Scientist: The target is a CARDB domain-containing protein from Haloprofundus, or one domain of it: MGSVVLENSDSSTHELSVVVKRYGEVIHEENHVLEAGSSEQVPLREPGSYSVTVALDGETVAKRESLTRTDKCREWRLSFGVSSDGELKKSRGVACLQ

The starting binder is a nanobody, numbered sequentially along its chain: QVQLVESGGGLVQAGGSLRLSCAASGRTFNIIAMGWFRQAPGKEREFVASVVVSEGSTDYAHSVKGRFTISRDNAKNTVYLQMNSLKPEDTAVYYCAVDLIIDEDFQDTYWGQGTQVTVSS

In silico complex, binder last:
Amino acid sequence: MGSVVLENSDSSTHELSVVVKRYGEVIHEENHVLEAGSSEQVPLREPGSYSVTVALDGETVAKRESLTRTDKCREWRLSFGVSSDGELKKSRGVACLQ
Amino acid sequence: QVQLVESGGGLVQAGGSLRLSCAASGRTFNIIAMGWFRQAPGKEREFVASVVVSEGSTDYAHSVKGRFTISRDNAKNTVYLQMNSLKPEDTAVYYCAVDLIIDEDFQDTYWGQGTQVTVSS
Repeated sequence: MGSVVLENSDSSTHELSVVVKRYGEVIHEENHVLEAGSSEQVPLREPGSYSVTVALDGETVAKRESLTRTDKCREWRLSFGVSSDGELKKSRGVACLQ
Repeated sequence: QVQLVESGGGLVQAGGSLRLSCAASGRTFNIIAMGWFRQAPGKEREFVASVVVSEGSTDYAHSVKGRFTISRDNAKNTVYLQMNSLKPEDTAVYYCAVDLIIDEDFQDTYWGQGTQVTVSS
């Protein structure tokens, strides 16, 4: 199971613009409005190479690019979030939950 | 730690061929995929080709299918990109990439420094 996880740990509402590409082709391009403390997920239903770009309020950008979604992980998650300081962060790597 | 060394870039006329190489060294046993991305001036980096280590399966961006071939030499932890029928639109810095499993809980991607490919008309 794969997903992009979006979280807002700030006290203000934020808009995250999310573009997901699979093998270089856009499969998701939407704005996500996250209220304080909320989270959302974008499912990644197929195997393959994913590139995810997230822009916070049209300004700062974070990216995660991979060659493969491995089947060695029961759950495969790319996480992006807004910190309590209002800064866009991404996780250390792609989470691989067994 | 994994180190990636690319080679094989250069200047070539349209219709020509180049072969890129990328050798992985260091802690390579956790590599699960190897491949290539490219970045043209003023554009975002884009996927080119990949090979999955366990299965040997390959995938390509639509723009390069039929012209580019990715292959891997298991004995040397080396991936190759054979680029045929090159077009000016293929001009870019080509980055080798590998996906690794780190600390059993994470997958991450390591990048080479890139090699320039310039295709003149």

Where does it sit?

Colleague: On the target's K63–S66 and V94–L97 strand segments, with L67 and loop residues such as Y23, T68 and R92. All structures and binding effects here come from computation, not measurement.

Scientist: Take binder mutations D99→Q and Q107→A, in CDR3. D99 hydrogen-bonds to the target's L67 and T68 backbone, Q107 to its T68, W76 and V94. With only these changes, would binding stay the same?

Colleague: No, it is predicted to fall sharply. Q99 keeps both backbone bonds, while A107 keeps only the V94 bond. Losing aspartate's charge may matter.

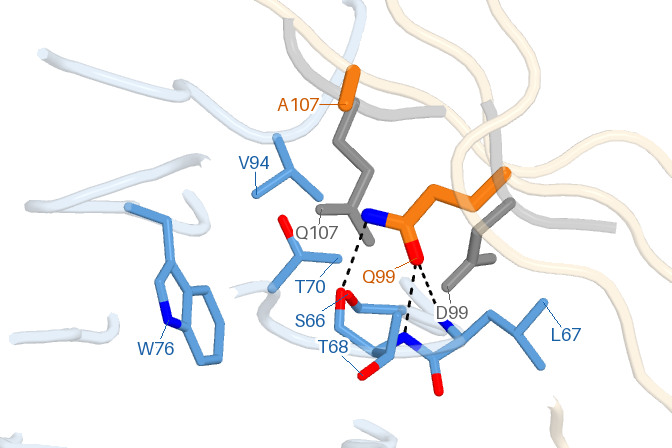
D99→Q and Q107→A near target L67, T68 and W76, with old side chains gray, new ones orange and target residues blue. Throughout, dashed lines are the polar contacts of just the one model drawn; the text follows the consensus of the predictions, so the two can differ.

Scientist: What is your verdict on I32→Y in CDR1 with D108→K in CDR3? I32 rests on target T68, and D108 forms a salt bridge with target R64.

Colleague: Very unfavourable in the prediction. No reliable pose emerges, possibly because lysine repels R64.

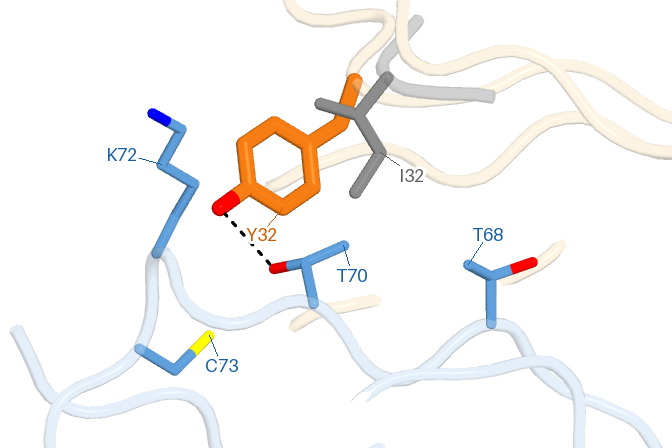
I32→Y near target T68 and K72.

Scientist: What would you expect from M34→I in CDR1 with D99→F? M34 only grazes target L67, which D99 bonds to.

Colleague: Expect much weaker binding, with no dependable pose. Phenylalanine's side chain cannot make aspartate's hydrogen bonds, a likely cost.

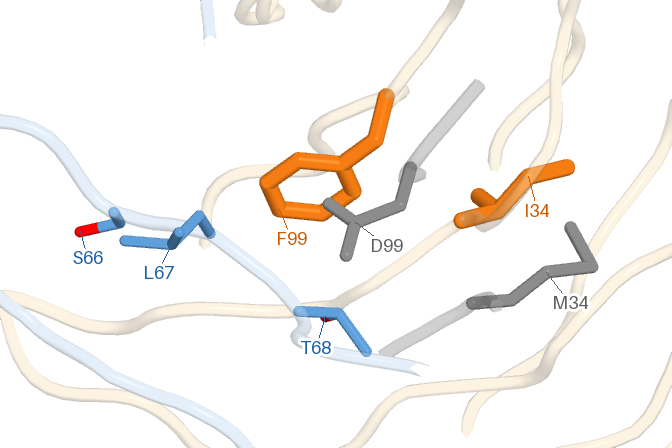
D99→F and M34→I near target S66, L67 and T68.

Scientist: Does G35→A with D99→R make a better binder? G35, in CDR1, brushes target L67, while D99 lies along target S66–T68.

Colleague: No, a worse one as modelled, in a different pose. A35 has no stable contact. R99 bonds to target S66 but sits near target R92, which probably repels it.

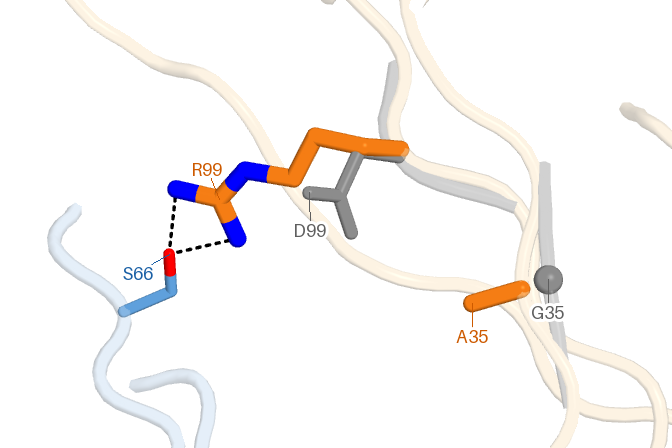
D99→R and G35→A with target S66.

Scientist: Suppose the only changes are D99→E, at that same stretch, and F106→T, where CDR3 covers target G93 and A95. Would binding hold?

Colleague: No, predicted binding drops steeply. The pose shifts, E99 pairs with target R69, T106 makes little contact, and binder D105 loses its backbone bond to target C96. Negative charge at 99 may not be enough.

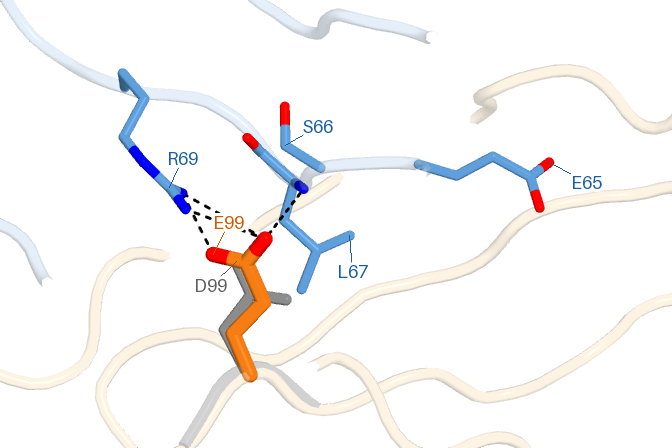
D99→E near target S66, L67 and R69.

Scientist: How do you judge D59→G in CDR2 with Q107→N? D59 hydrogen-bonds to target Y23, and Q107 to target T68, W76 and V94.

Colleague: Favourable; predicted binding goes up, and this becomes the template. G59 hardly reaches Y23, and N107 retains just the V94 backbone bond. The contacts don't explain the gain.

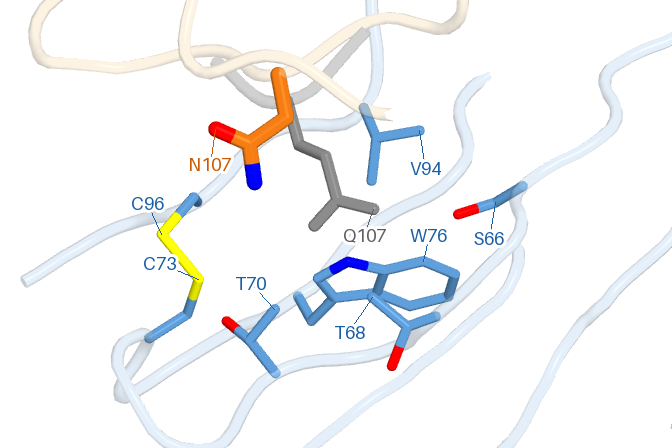
Q107→N near target T68, W76 and V94.

Scientist: On that template, what should S50→N in CDR2 with D99→W do? Both old residues lean on target L67.

Colleague: Expect far weaker binding. The binder docks differently, with both new residues at target Y23. Tryptophan is probably too bulky for aspartate's place.

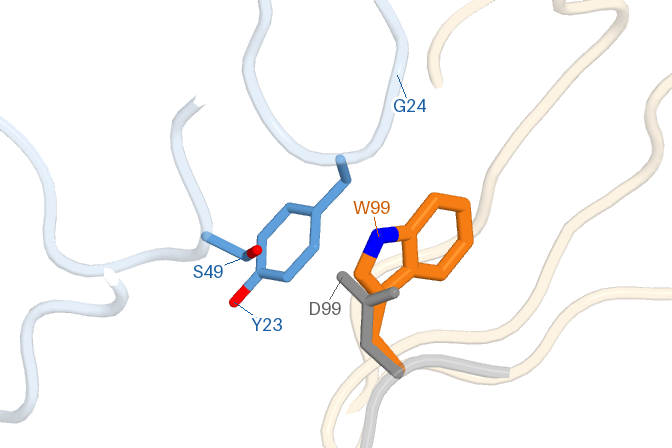
D99→W near target Y23, G24 and S49.

Scientist: Is D99→F with I102→E an improvement? In CDR3, D99 bonds to target S66, L67 and T68, and I102 skims target R92.

Colleague: No, it is predicted to be much worse, without a convincing pose. Any attraction between glutamate and R92 apparently cannot make up for losing D99.

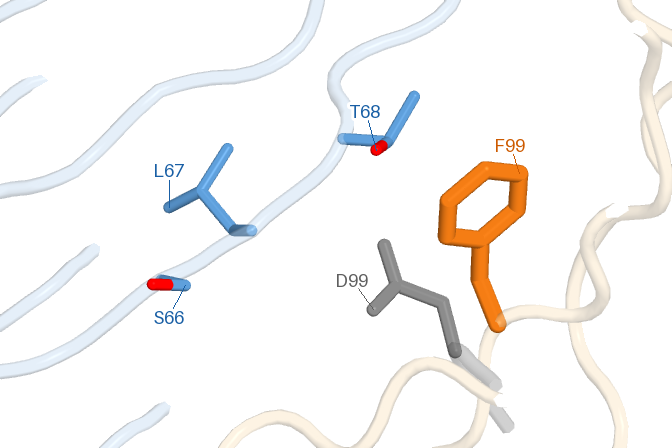
D99→F beside target S66, L67 and T68.

Scientist: Would binding be unchanged with I102→M, again beside target R92, and T109→G? T109, in CDR3, hydrogen-bonds to the target's E65 backbone.

Colleague: No, computed binding falls a long way, and the placement is uncertain. Glycine removes the hydroxyl and may loosen the loop.

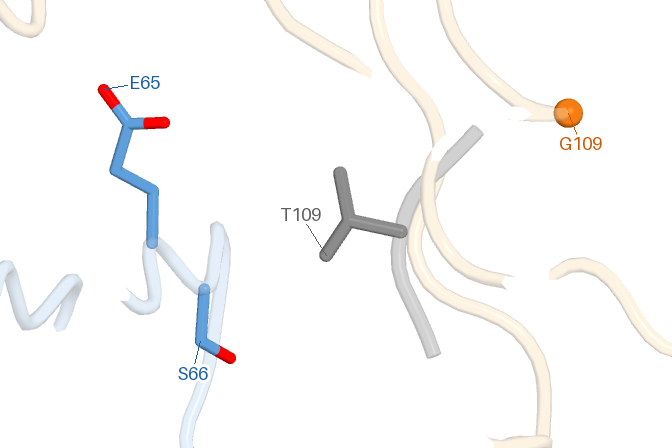
T109→G near target E65 and S66.

Scientist: Your verdict on I32→R with G59→L? I32 contacts target T68, and G59 just reaches target Y23.

Colleague: Strongly unfavourable, by prediction. L59 settles against target Y23 and R69, but R32 nearly loses T68. Arginine may suit this loop poorly, since target R69 and K72 are also positive.

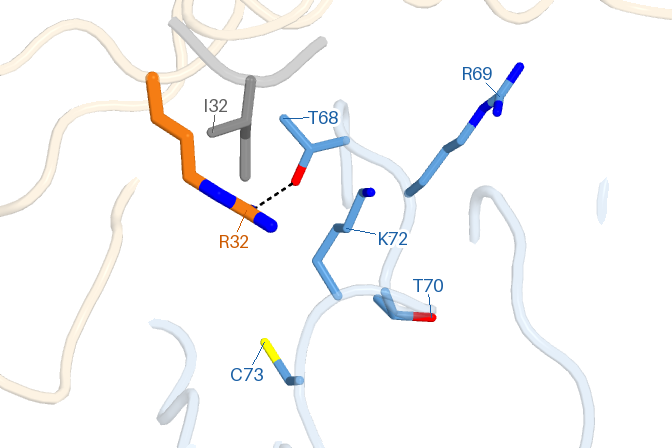
I32→R near target T68, R69 and K72.

Scientist: What do you expect of G59→S, at the edge of target Y23, with D99→N, where aspartate bonds to target S66–T68?

Colleague: Much weaker binding, probably. Yet S59 gains a bond to Y23, and N99 keeps aspartate's contacts. The contacts offer no explanation, though the missing charge might.

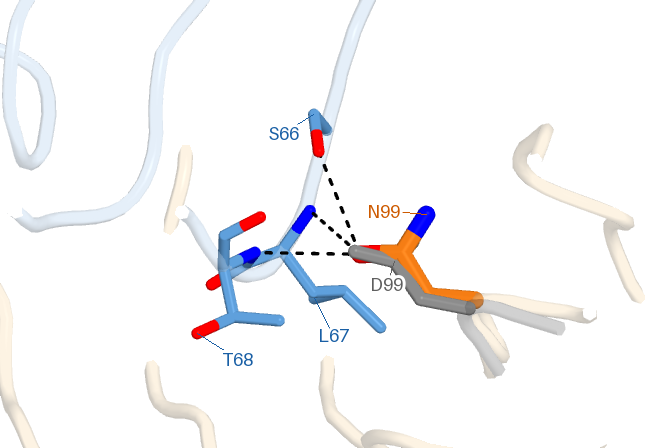
D99→N beside target S66, L67 and T68.

Scientist: Do F106→D and N107→P help? F106 lies across target R92–A95, and N107 pairs backbone to backbone with target V94.

Colleague: No, modelled binding is far poorer. D106 scarcely meets the target, and the backbone bonds to its V94 and C96 disappear. Proline lacks an amide hydrogen and likely disrupts that strand pairing.

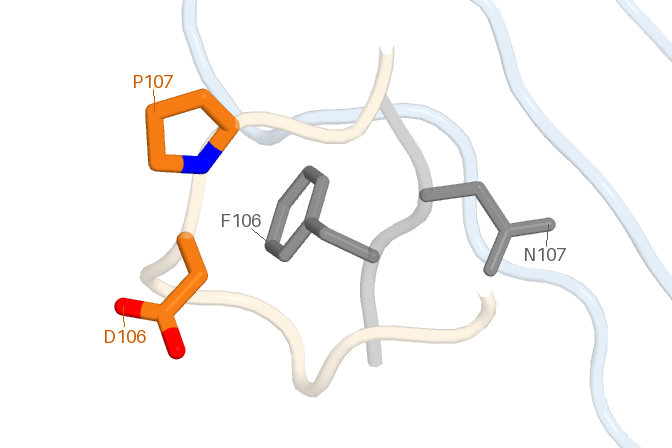
F106→D and N107→P, with no target residue close enough to draw.

Scientist: If the step is instead F106→Y and N107→I, against that same target segment, does binding stay level?

Colleague: No, it is predicted to decrease. Both keep their contacts and I107 adds target C96, but binder F37 and D99 lose hold of target L67, which may be the cost.

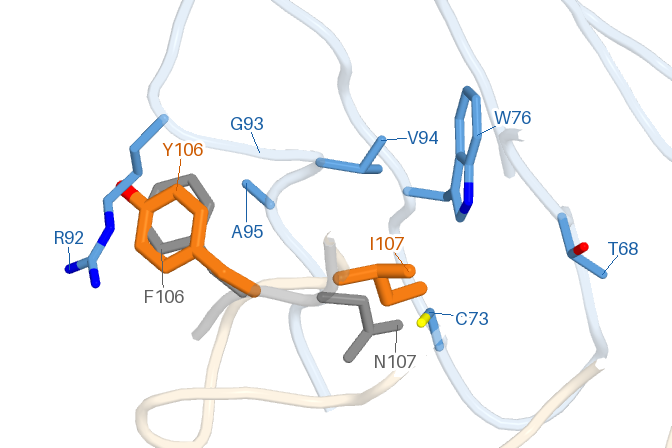
F106→Y and N107→I near target W76 and R92–A95.

Scientist: How would you rate D99→T with D103→E? D99 holds target S66–T68, and D103, also in CDR3, forms a salt bridge with target R92.

Colleague: Unfavourable; predicted binding plunges. In a shifted pose, T99 meets target S49, E103 pairs with target R64, and binder R45 loses target E65. The aspartates may help keep the binder aligned.

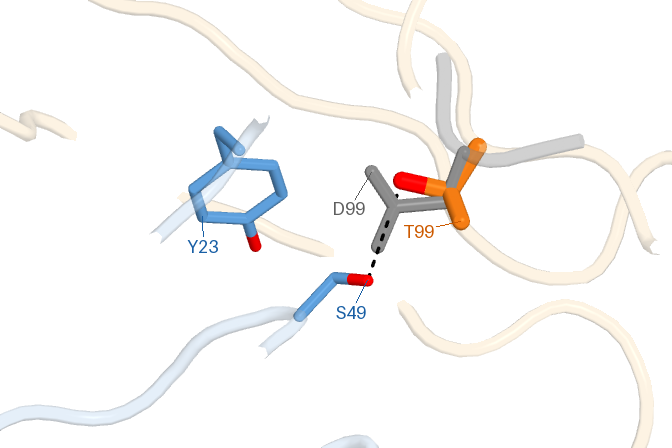
D99→T near target Y23 and S49.

Scientist: What would follow from A33→Y in CDR1 with F106→I? A33 sits on target L67 and T68, and F106 spans target R92–A95.

Colleague: Expect stronger binding; both mutations join the template. Y33 keeps alanine's contacts, adds target R69 and hydrogen-bonds to its backbone, while I106 rests only on target G93. Tyrosine's reach plausibly helps, but neither mutation is tested alone.

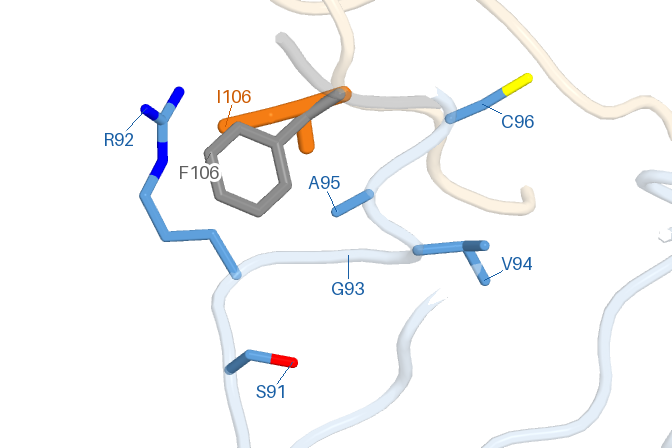
F106→I near target R92, G93 and A95.

Scientist: Does S50→R with A97→S in CDR3 improve on that? Both old residues lightly touch target L67, and S50 also target Y23.

Colleague: No, the prediction is much worse, with no trustworthy pose. Added bulk and polarity may be unwelcome around hydrophobic L67.

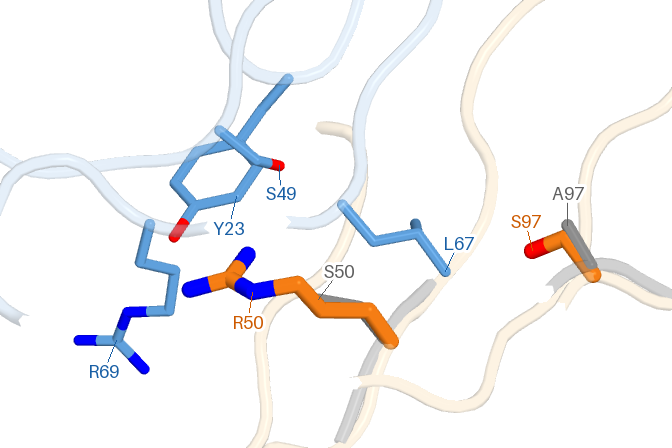
S50→R and A97→S near target Y23, L67 and R69.

Scientist: With only Y33→D and N107→I, would binding be the same? Y33 covers target L67–R69, and N107 now bonds to target T68 as well as V94.

Colleague: No, expect a large loss. No pose is well defined, perhaps because both the ring's packing and asparagine's polar side chain are gone.

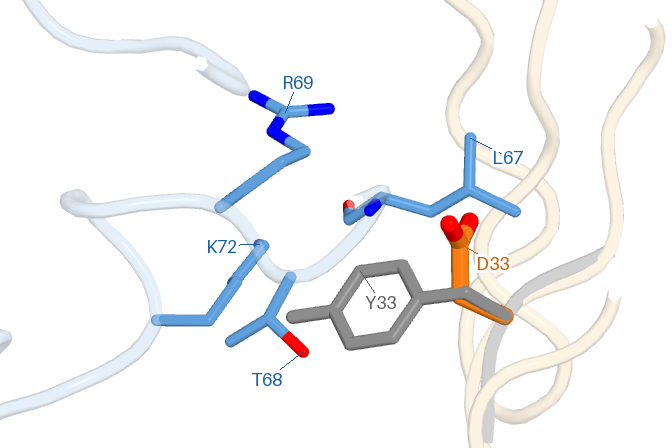
Y33→D near target L67, T68 and R69.

Scientist: And the verdict on Y33→A with D108→T? Y33 bonds to target R69, and D108 pairs with target R64.

Colleague: Very unfavourable, as computed. A33 still touches target L67 and T68 but not R69, and T108 cannot form the salt bridge. Either loss could be responsible.

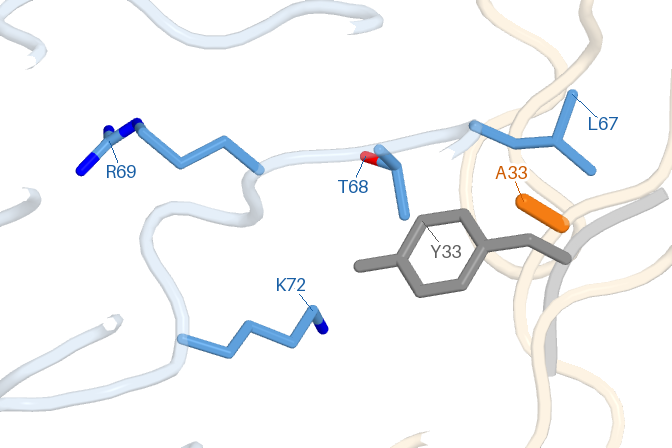
Y33→A near target L67, T68 and R69.

Scientist: What do you anticipate for S57→R and T58→I in CDR2? S57 hydrogen-bonds to target R69, which T58 only grazes.

Colleague: Expect far weaker binding. R57 lies against target P47, I58 has no lasting contact, and binder Y33 trades target R69 for S49. Repulsion between the arginines is a plausible cause.

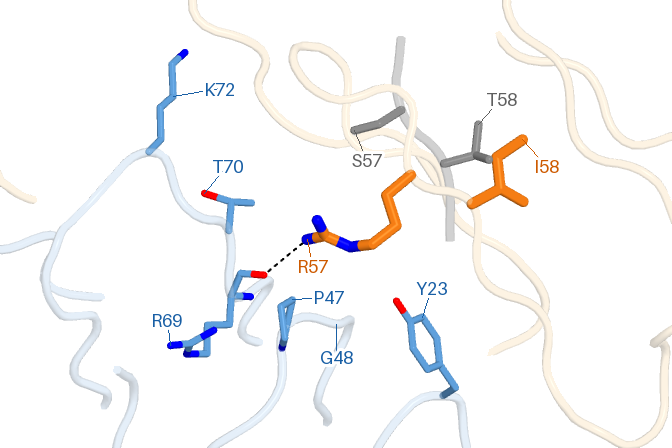
S57→R and T58→I near target P47 and R69.

Scientist: Which design comes out best?

Colleague: The one carrying A33→Y, D59→G, F106→I and Q107→N, predicted to bind far better than the start, with a confidently modelled interface: QVQLVESGGGLVQAGGSLRLSCAASGRTFNIIYMGWFRQAPGKEREFVASVVVSEGSTGYAHSVKGRFTISRDNAKNTVYLQMNSLKPEDTAVYYCAVDLIIDEDINDTYWGQGTQVTVSS

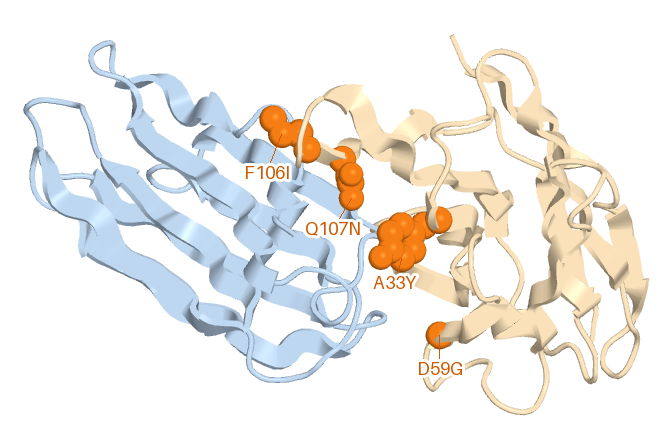
The final complex, with the target pale blue, the binder pale orange and side chains that differ from the start as orange spheres.

Scientist: So what does this target want from a binder?

Colleague: The predictions favour aspartate at binder position 99, short and charged, bonding to target S66–T68. Every design replacing it fares worse, although paired mutations make each position's role an inference. They also favour tyrosine at 33 and serine at 57 against target R69, and a CDR3 backbone at 105 and 107 that pairs with target C96 and V94. Glycine at 59, isoleucine at 106 and asparagine at 107 fit that arrangement.

Around these, binder F37 and F47 give target L67 hydrophobic cover, while binder R45, T109 and W111 hold target E65. The binder's acidic E44, E55, D103 and D108 meet the target's K63, K72, R92 and R64, respectively. The predictions argue against adding positive charge near those basic residues, putting bulk at 50 or 99, and placing proline in the paired stretch of CDR3.